# Side-chain replacements in a minibinder against the ascorbate-specific PTS system EIIA component

The target is the ascorbate-specific PTS system EIIA component from Bacillaceae.

Target sequence: MLDVLLTEKTVQVRSRVGDWVEAIRIASNPLVADGSVTGGYVQSMIDNVKSLGPYIVIVPQIAIPHARPEQGVKKLSMSMLCLENPVSFSEKEEHQVRLVIVLAAIDHEQHLQALSELVTLLADEDKVVQIMSASTSEEVLSVVHGA

Starting binder sequence: SPVDSGTPEGREKLRRFSLRMYSALNIFKYYYVEEEGADAEELKELEEILGRILEKLMEAYKNGESVREVAREAVKQFDEEDGKFLLKLIVIAM

Here is the predicted structure of the unmutated complex.
């Protein structure tokens, strides 16, 4: 599933971004551009962080922004923004982020499947290090699509 | 078999396992907020519950006990559907 959803069109490597709001918007841009999610969905993800705090920082360096699919998900999609320099989701050191993964799912079973596959990826620390060390989207995709 | 926290290799094993379990529990938290909804207070309560589950899983792993059996008991505090999913994520991360 991840190897189908993450492509050269949905994976980006950037040096830095201005703040965490910009990080979510930039990570989401490919999905807005291809009609997978609406601009309203992107704003809902931002609003959730403002409301609940940065609970979407799953492990050090990695955030998975989300919002309810009825707020603008059109199809199952995923994007990844890899940052060479971290962006702060809060003043806490544990909320410094280099990898922003947007997951948008419209049905419950696709959502559970995607989350399960993200656990498989995130539990492989060596792959995560390789992704964060990548200089190009092609290098990132090599890790994600490879074993 | 138990993990020897007195050696660098054992400490690294504990660190890696902790990260894998933390990943699974945080993905479950993400799922739970989406499926059940939560305000800030409810989210804090969930984090406390998941923190206690993490402690039990770490103790089982360190002592060479069955992480799966400890997880199976720990997830019973959620409803059946949520507990099944949490158990699945923990097993994947083992």
């Amino acid at each position: 599933m991840l190897d189908v959803l993450l492509t050269e069109k949905t994976v980006q490597v950037r040096s830095r971004v201005g703040d965490w709001v910009e990080a979510i918007r930039i990570a989401s841009n490919p999905l807005v551009a291809d009609g997978s999610v609406t601009g309203g969905y992107v704003q809902s993800m931002i609003d959730n962080v403002k409301s609940l705090g940065p609970y979407i920082v799953i492990v050090p360096q990695i955030a998975i922004p989300h919002a309810r699919p009825e707020q603008g998900v059109k199809k199952l999609s995923m994007s990844m923004l890899c940052l060479e320099n971290p962006v702060s989701f809060s003043e806490k050191e544990e909320h410094q982020v280099r990898l922003v993964i947007v997951l948008a799912a419209i049905d419950h079973e696709q959502h559970l499947q995607a989350l399960s596959e993200l656990v498989t990826l995130l539990a492989d620390e060596d792959k995560v290090v390789q992704i964060m060390s990548a200089s190009t989207s092609e290098e990132v995709l090599s890790v994600v699509h490879g074993a | 078999s138990p993990v020897d926290s007195g050696t660098p290799e054992g400490r690294e094993k504990l660190r890696r396992f902790s990260l894998r379990m933390y990943s699974a529990l945080n993905i479950f938290k993400y799922y739970y907020v989406e499926e059940e909804g939560a305000d800030a207070e409810e989210l804090k309560e969930l984090e406390e519950i998941l923190g206690r589950i993490l402690e039990k899983l770490m103790e089982a792993y360190k002592n060479g006990e069955s992480v799966r059996e400890v997880a199976r008991e720990a997830v019973k505090q959620f409803d059946e559907e949520d507990g099944k999913f949490l158990l699945k994520l923990i097993v994947i991360a083992m």

All structures and binding effects described here are computed, not measured.

## Mutant 1

Glutamate in place of Arg20, in the binder's first helix, weakens predicted binding. Arginine rests against target Ala123, whereas glutamate loses that contact and lies near target Glu125. Repulsion between the two carboxylates is a likely cause. The starting design remains the incumbent.

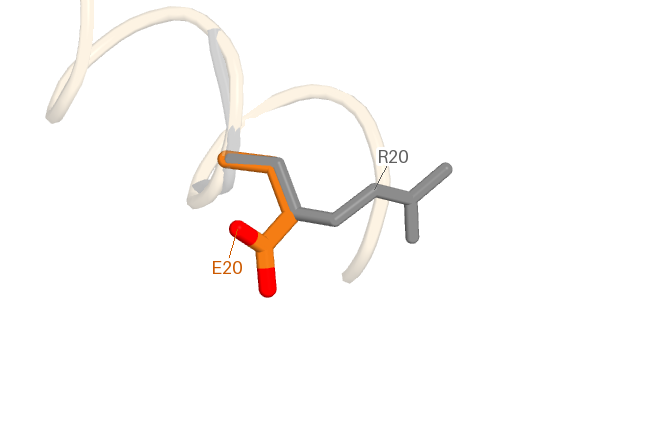
Glutamate (orange) in place of Arg20 (gray), with the old binder laid onto the new pose; target residues, blue elsewhere, are too distant to be drawn. Throughout, dashed lines are the polar contacts of just the one model drawn; some don't hold up in repeat predictions, and the text doesn't count them.

## Mutant 2

The computed effect of tyrosine in place of Arg15, also in helix 1, is neutral. Arginine forms a salt bridge with target Glu125, while tyrosine finds no lasting partner, which suggests that this bridge contributes little. The replacement is not kept.

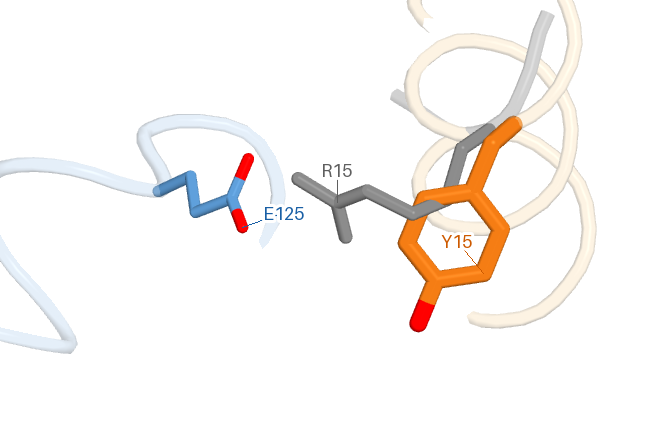
Tyrosine in place of Arg15, with target Glu125.

## Mutant 3

Asparagine in place of Leu89, in helix 4, counts as a large loss for predicted binding. Leucine lies against Ser116 and Val119 on a target helix, but asparagine retains only Val119. A polar amide probably covers this surface poorly and is costly to remove from water. Leu89 stays.

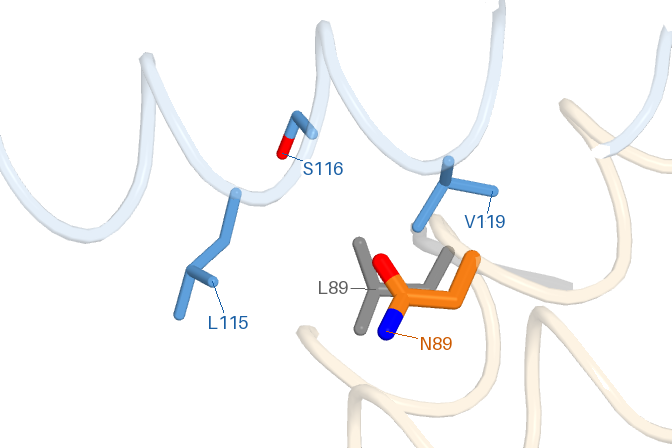
Asparagine in place of Leu89, with target Leu115, Ser116 and Val119.

## Mutant 4

When leucine is introduced in place of Ala24 in helix 1, the modelled complex is much weaker. Both residues only graze target Val119, and binder Glu34 loses its hydrogen bonds to target Arg68 and His111. The extra bulk may disturb how the binder sits, and the replacement is discarded.

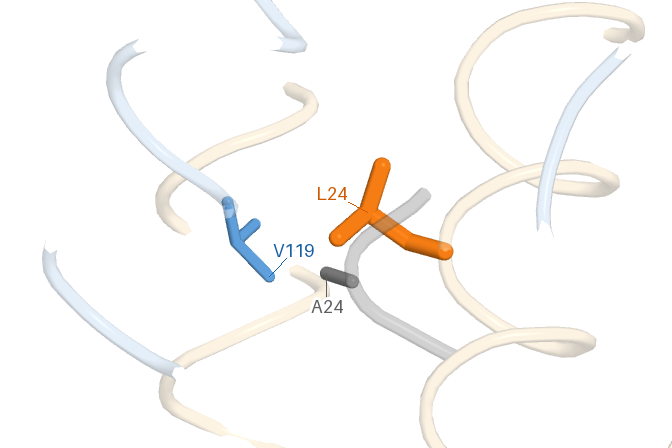
Leucine in place of Ala24, with target Val119.

## Mutant 5

With leucine in place of Phe85 in helix 4, binding is expected to deteriorate. The aromatic ring spans target Leu112 and Leu115, while leucine reaches only Leu112 and appears too small to cover this hydrophobic patch. The incumbent is unchanged.

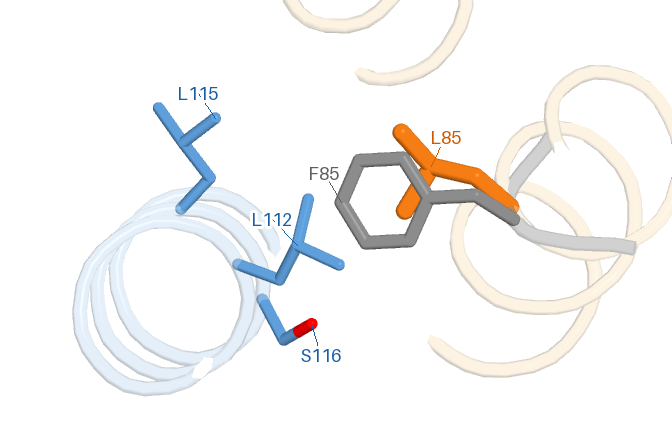
Leucine in place of Phe85, with target Leu112, Leu115 and Ser116.

## Mutant 6

Phenylalanine in place of Ile27, in helix 1, lowers predicted affinity. The ring keeps isoleucine's contacts with target Ile58, Leu115 and Val119 and adds Ile64, so the contacts do not explain the loss. A rigid ring may fit here only with strain. Ile27 is retained.

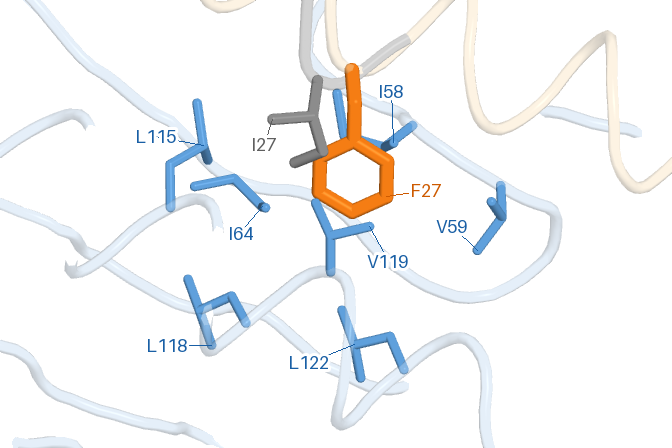
Phenylalanine in place of Ile27, with target residues including Ile58, Ile64, Leu115 and Val119.

## Mutant 7

The effect of asparagine in place of Arg20 on modelled binding is neutral, and the incumbent stands. Like arginine, asparagine touches target Ala123. Positive charge therefore seems dispensable here, and the earlier glutamate penalty more likely reflects its negative charge or the lost contact.

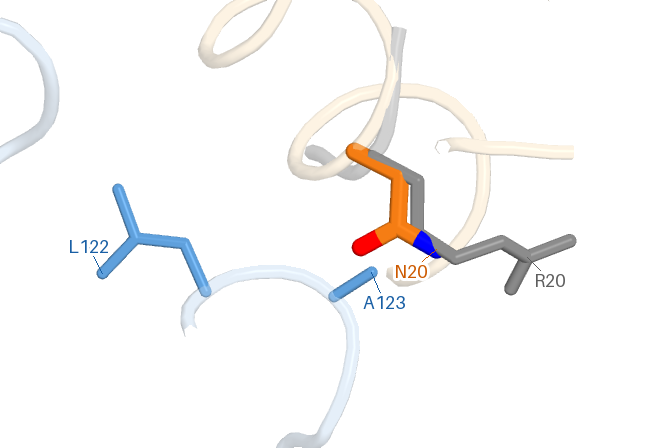
Asparagine in place of Arg20, with target Leu122 and Ala123.

## Mutant 8

Aspartate in place of Ser23, in helix 1, rates as a setback for predicted binding. Serine lightly brushes target Ile58, Val59 and Leu122, whereas aspartate presses against Val59. Placing a charge among these nonpolar side chains probably costs more than the closer contact returns. The mutant is set aside.

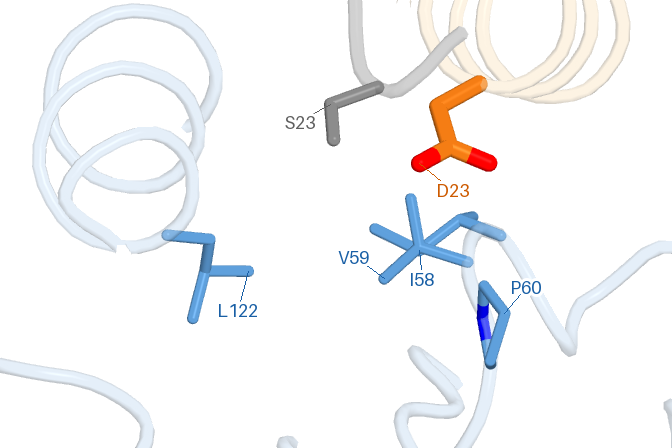
Aspartate in place of Ser23, with target Ile58, Val59, Pro60 and Leu122.

## Mutant 9

When methionine takes the place of Ile92 in helix 4, the computed complex is weaker. Isoleucine meets target Ser116, Val119 and Thr120, but methionine holds only Thr120. A compact, branched side chain seems to sit better across these turns of the target helix. Ile92 stays.

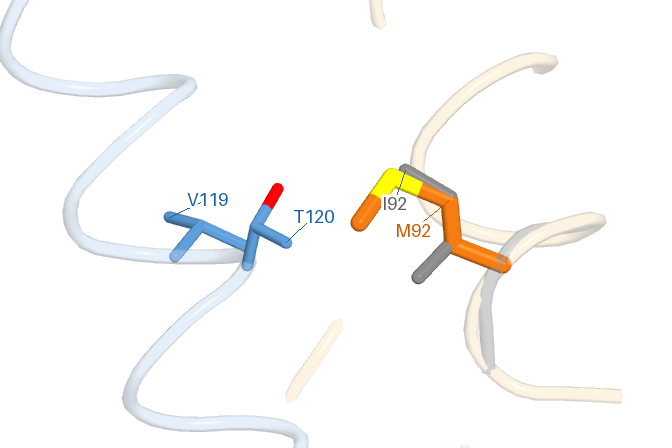
Methionine in place of Ile92, with target Val119 and Thr120 and the old binder laid onto the new pose.

## Mutant 10

For the mutant with isoleucine in place of Leu19 in helix 1, predicted binding is essentially unchanged. Leucine contacts target Val59 and Glu125, while its isomer merely skims Glu125, so this packing appears to matter little. The replacement is not carried forward.

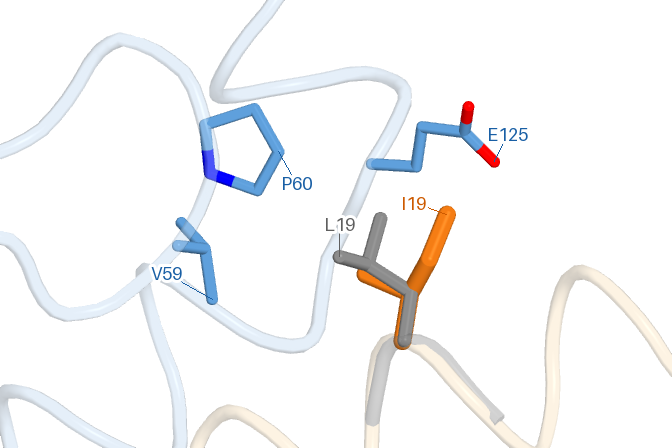
Isoleucine in place of Leu19, with target Val59, Pro60 and Glu125.

## Mutant 11

Lysine in place of Ile92 weakens modelled binding. Lysine keeps the contact with target Ser116 but gives up Val119 and Thr120. As with methionine, a long, flexible chain seems unable to reproduce isoleucine's fit, and its charge gains no salt bridge in return. The incumbent holds.

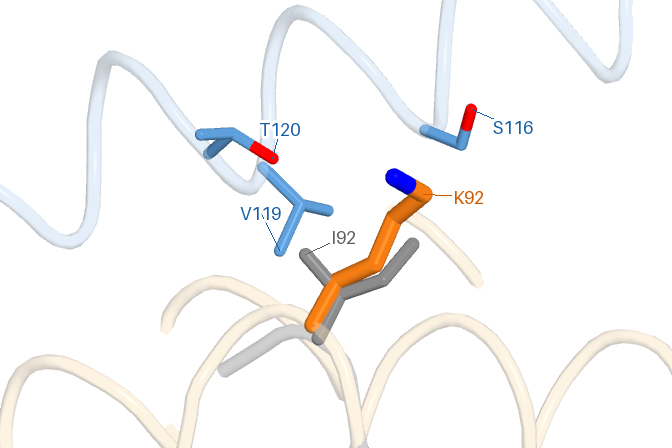
Lysine in place of Ile92, with target Ser116, Val119 and Thr120.

## Mutant 12

The predicted effect of arginine in place of Asn26, in helix 1, is neutral. Both residues lie against target Ile58 and hydrogen-bond to its backbone, and arginine also reaches the backbone of target Val57. The cost of ordering a longer side chain may offset that bond. Asn26 is retained.

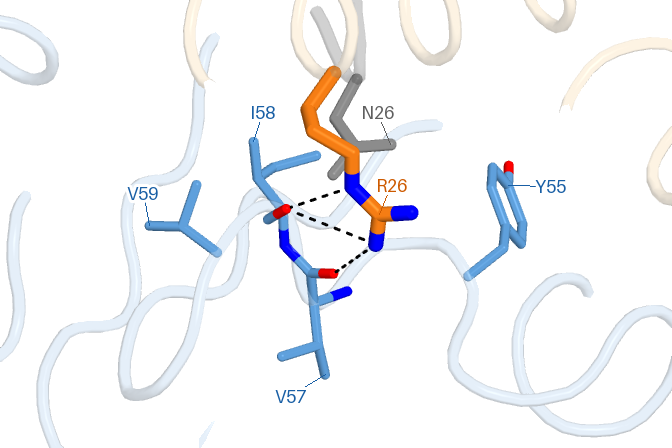
Arginine in place of Asn26, with target Tyr55, Val57, Ile58 and Val59.

## Mutant 13

Methionine in place of Tyr31, in helix 1, counts as a loss for computed binding. Tyrosine rests on target Leu112, and methionine reaches both Leu112 and Leu115, but binder Ile27 parts from target Ile58. That shift, or the absence of the broad aromatic face, may outweigh the added contact. Tyr31 stays.

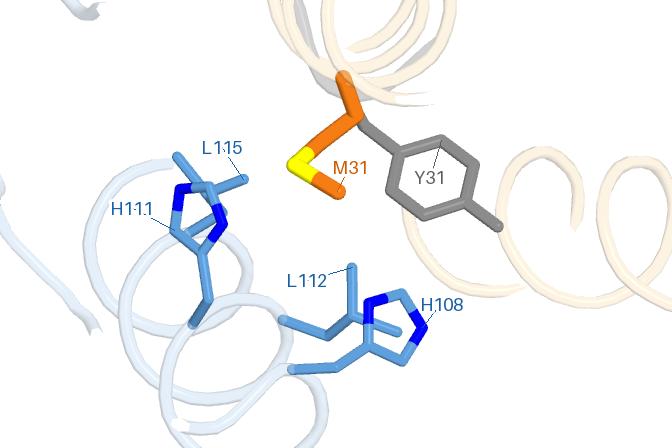
Methionine in place of Tyr31, with target His108, His111, Leu112 and Leu115.

## Mutant 14

When leucine is introduced in place of Tyr22 in helix 1, the predicted complex is much tighter. Tyrosine leans on Val59 in a target loop, whereas leucine only grazes Ile58 and Val59. Binder Leu19 now meets target Pro60, and binder Ser23 meets target Leu122, so removing the bulky ring may let the helix settle more snugly. This mutant becomes the incumbent.

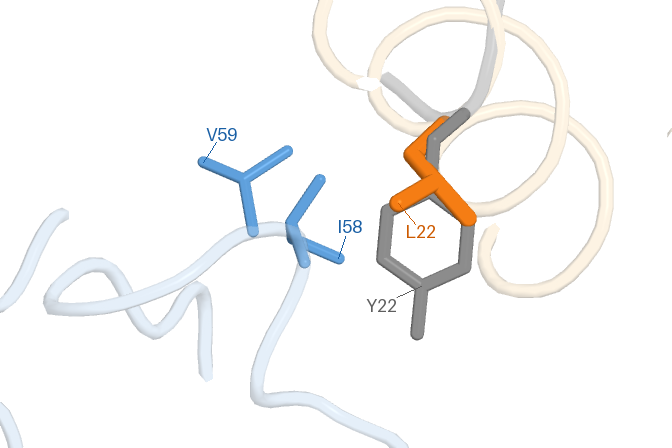
Leucine in place of Tyr22, with target Ile58 and Val59.

## Mutant 15

With valine in place of Ala24, binding is expected to fall below that of the new incumbent. Contact with target Val119 remains marginal, and the newly acquired contacts with target Pro60 and Leu122 disappear. Together with the leucine result at this position, this suggests little room for anything larger than alanine, which is kept.

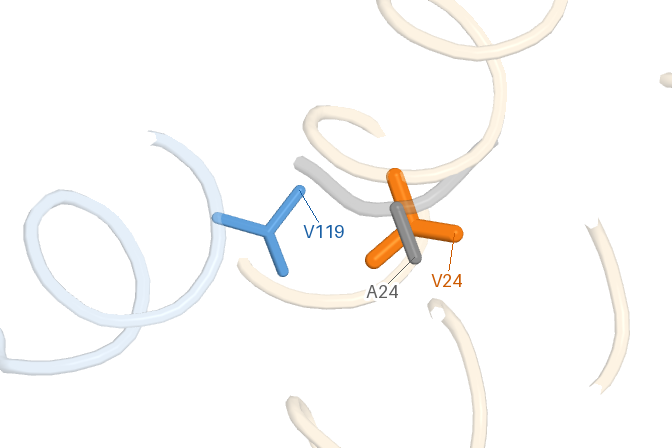
Valine in place of Ala24, with target Val119.

## Mutant 16

Valine in place of Ser23 strengthens predicted binding. The incumbent's serine sits against target Leu122 alone, while valine engages Val59, Val119 and Leu122. Its methyl groups plausibly fill a nonpolar space between the target's loop and helix, consistent with the earlier penalty for aspartate. This mutant, which also carries Leu22, becomes the incumbent.

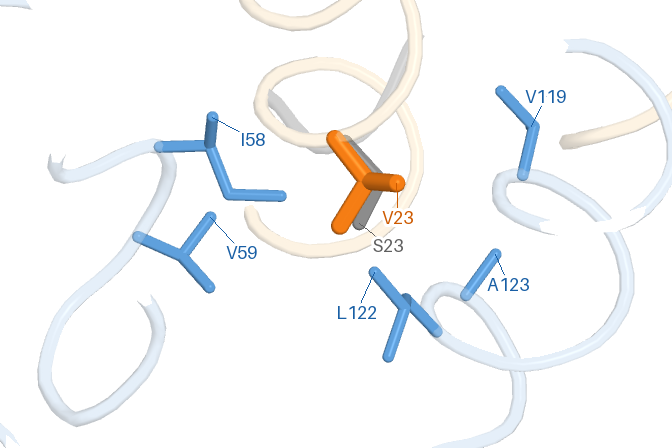
Valine in place of Ser23, with target residues including Val59, Val119 and Leu122.

## Mutant 17

The effect of glutamine in place of Leu22 on computed binding is neutral. Both make only glancing contact with target Ile58 and Val59. Since a polar residue serves about equally well, the earlier gain probably comes from removing tyrosine rather than from leucine's hydrophobicity. Leu22 is retained.

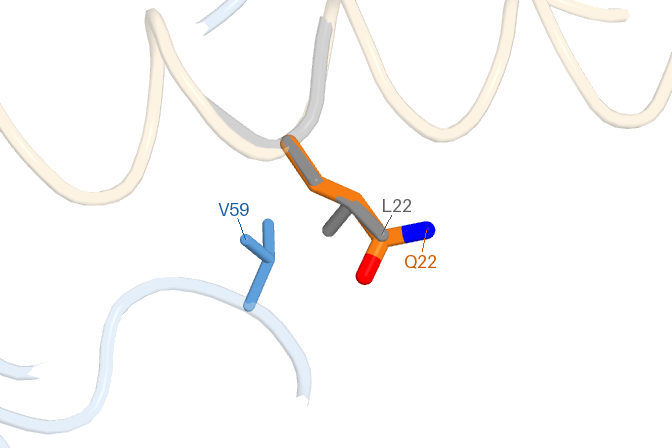
Glutamine in place of Leu22, with target Val59.

## Mutant 18

Proline in place of Ser5, in a binder loop, rates as neutral for predicted binding. Neither residue makes sustained contact with the target, so any stiffening of the loop appears not to affect the interface. The incumbent is unchanged.

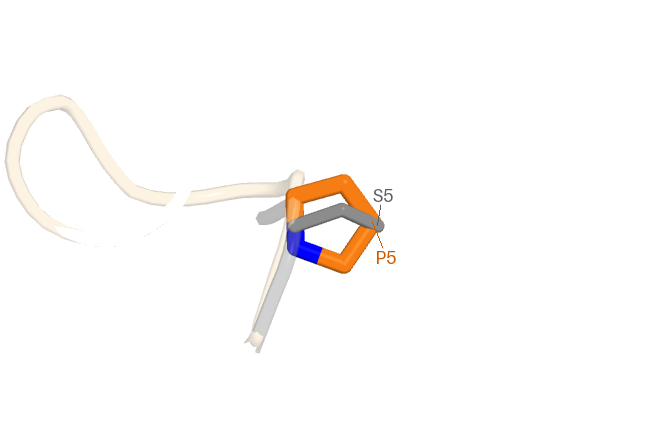
Proline in place of Ser5, with no target residue near enough to be drawn.

## Final design

The best design carries leucine in place of Tyr22 and valine in place of Ser23. It is predicted to bind far better than the starting design, and its interface is modelled with confidence.

Final binder sequence: SPVDSGTPEGREKLRRFSLRMLVALNIFKYYYVEEEGADAEELKELEEILGRILEKLMEAYKNGESVREVAREAVKQFDEEDGKFLLKLIVIAM

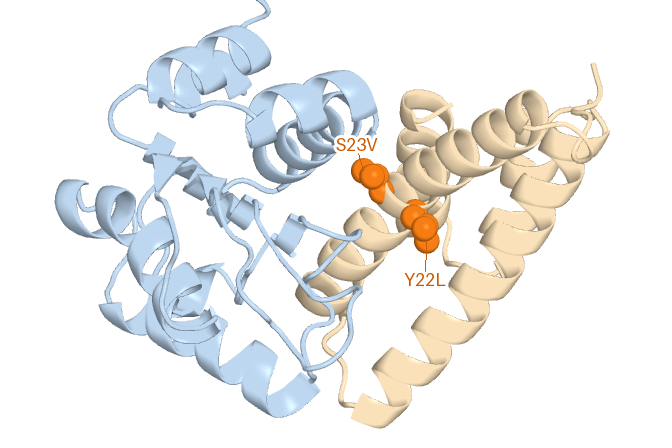
The final complex, with the target pale blue, the binder pale orange and the replacements Leu22 and Val23 as orange spheres.

## What the predictions favor

The predictions favor well-fitted hydrophobic side chains over the target's Ile58–Val59 loop and its helical surface from Leu112 to Leu122. In the binder, this means branched aliphatic residues at positions 23, 27, 89 and 92 and aromatic rings at 31 and 85. Position 26 suits a hydrogen-bond donor for the backbone of target Ile58. Binder Tyr30 also lies against target Ile64, His66 and Leu115, although no replacement tests its importance.

Excess bulk is disfavored, specifically tyrosine at binder position 22, valine or leucine at 24 and phenylalanine at 27. So are aspartate at 23, asparagine at 89 and long, flexible chains at 92. Near target Glu125, binder Arg15 or Arg20 can each give way to an uncharged residue with little predicted effect, but negative charge at position 20 is best avoided.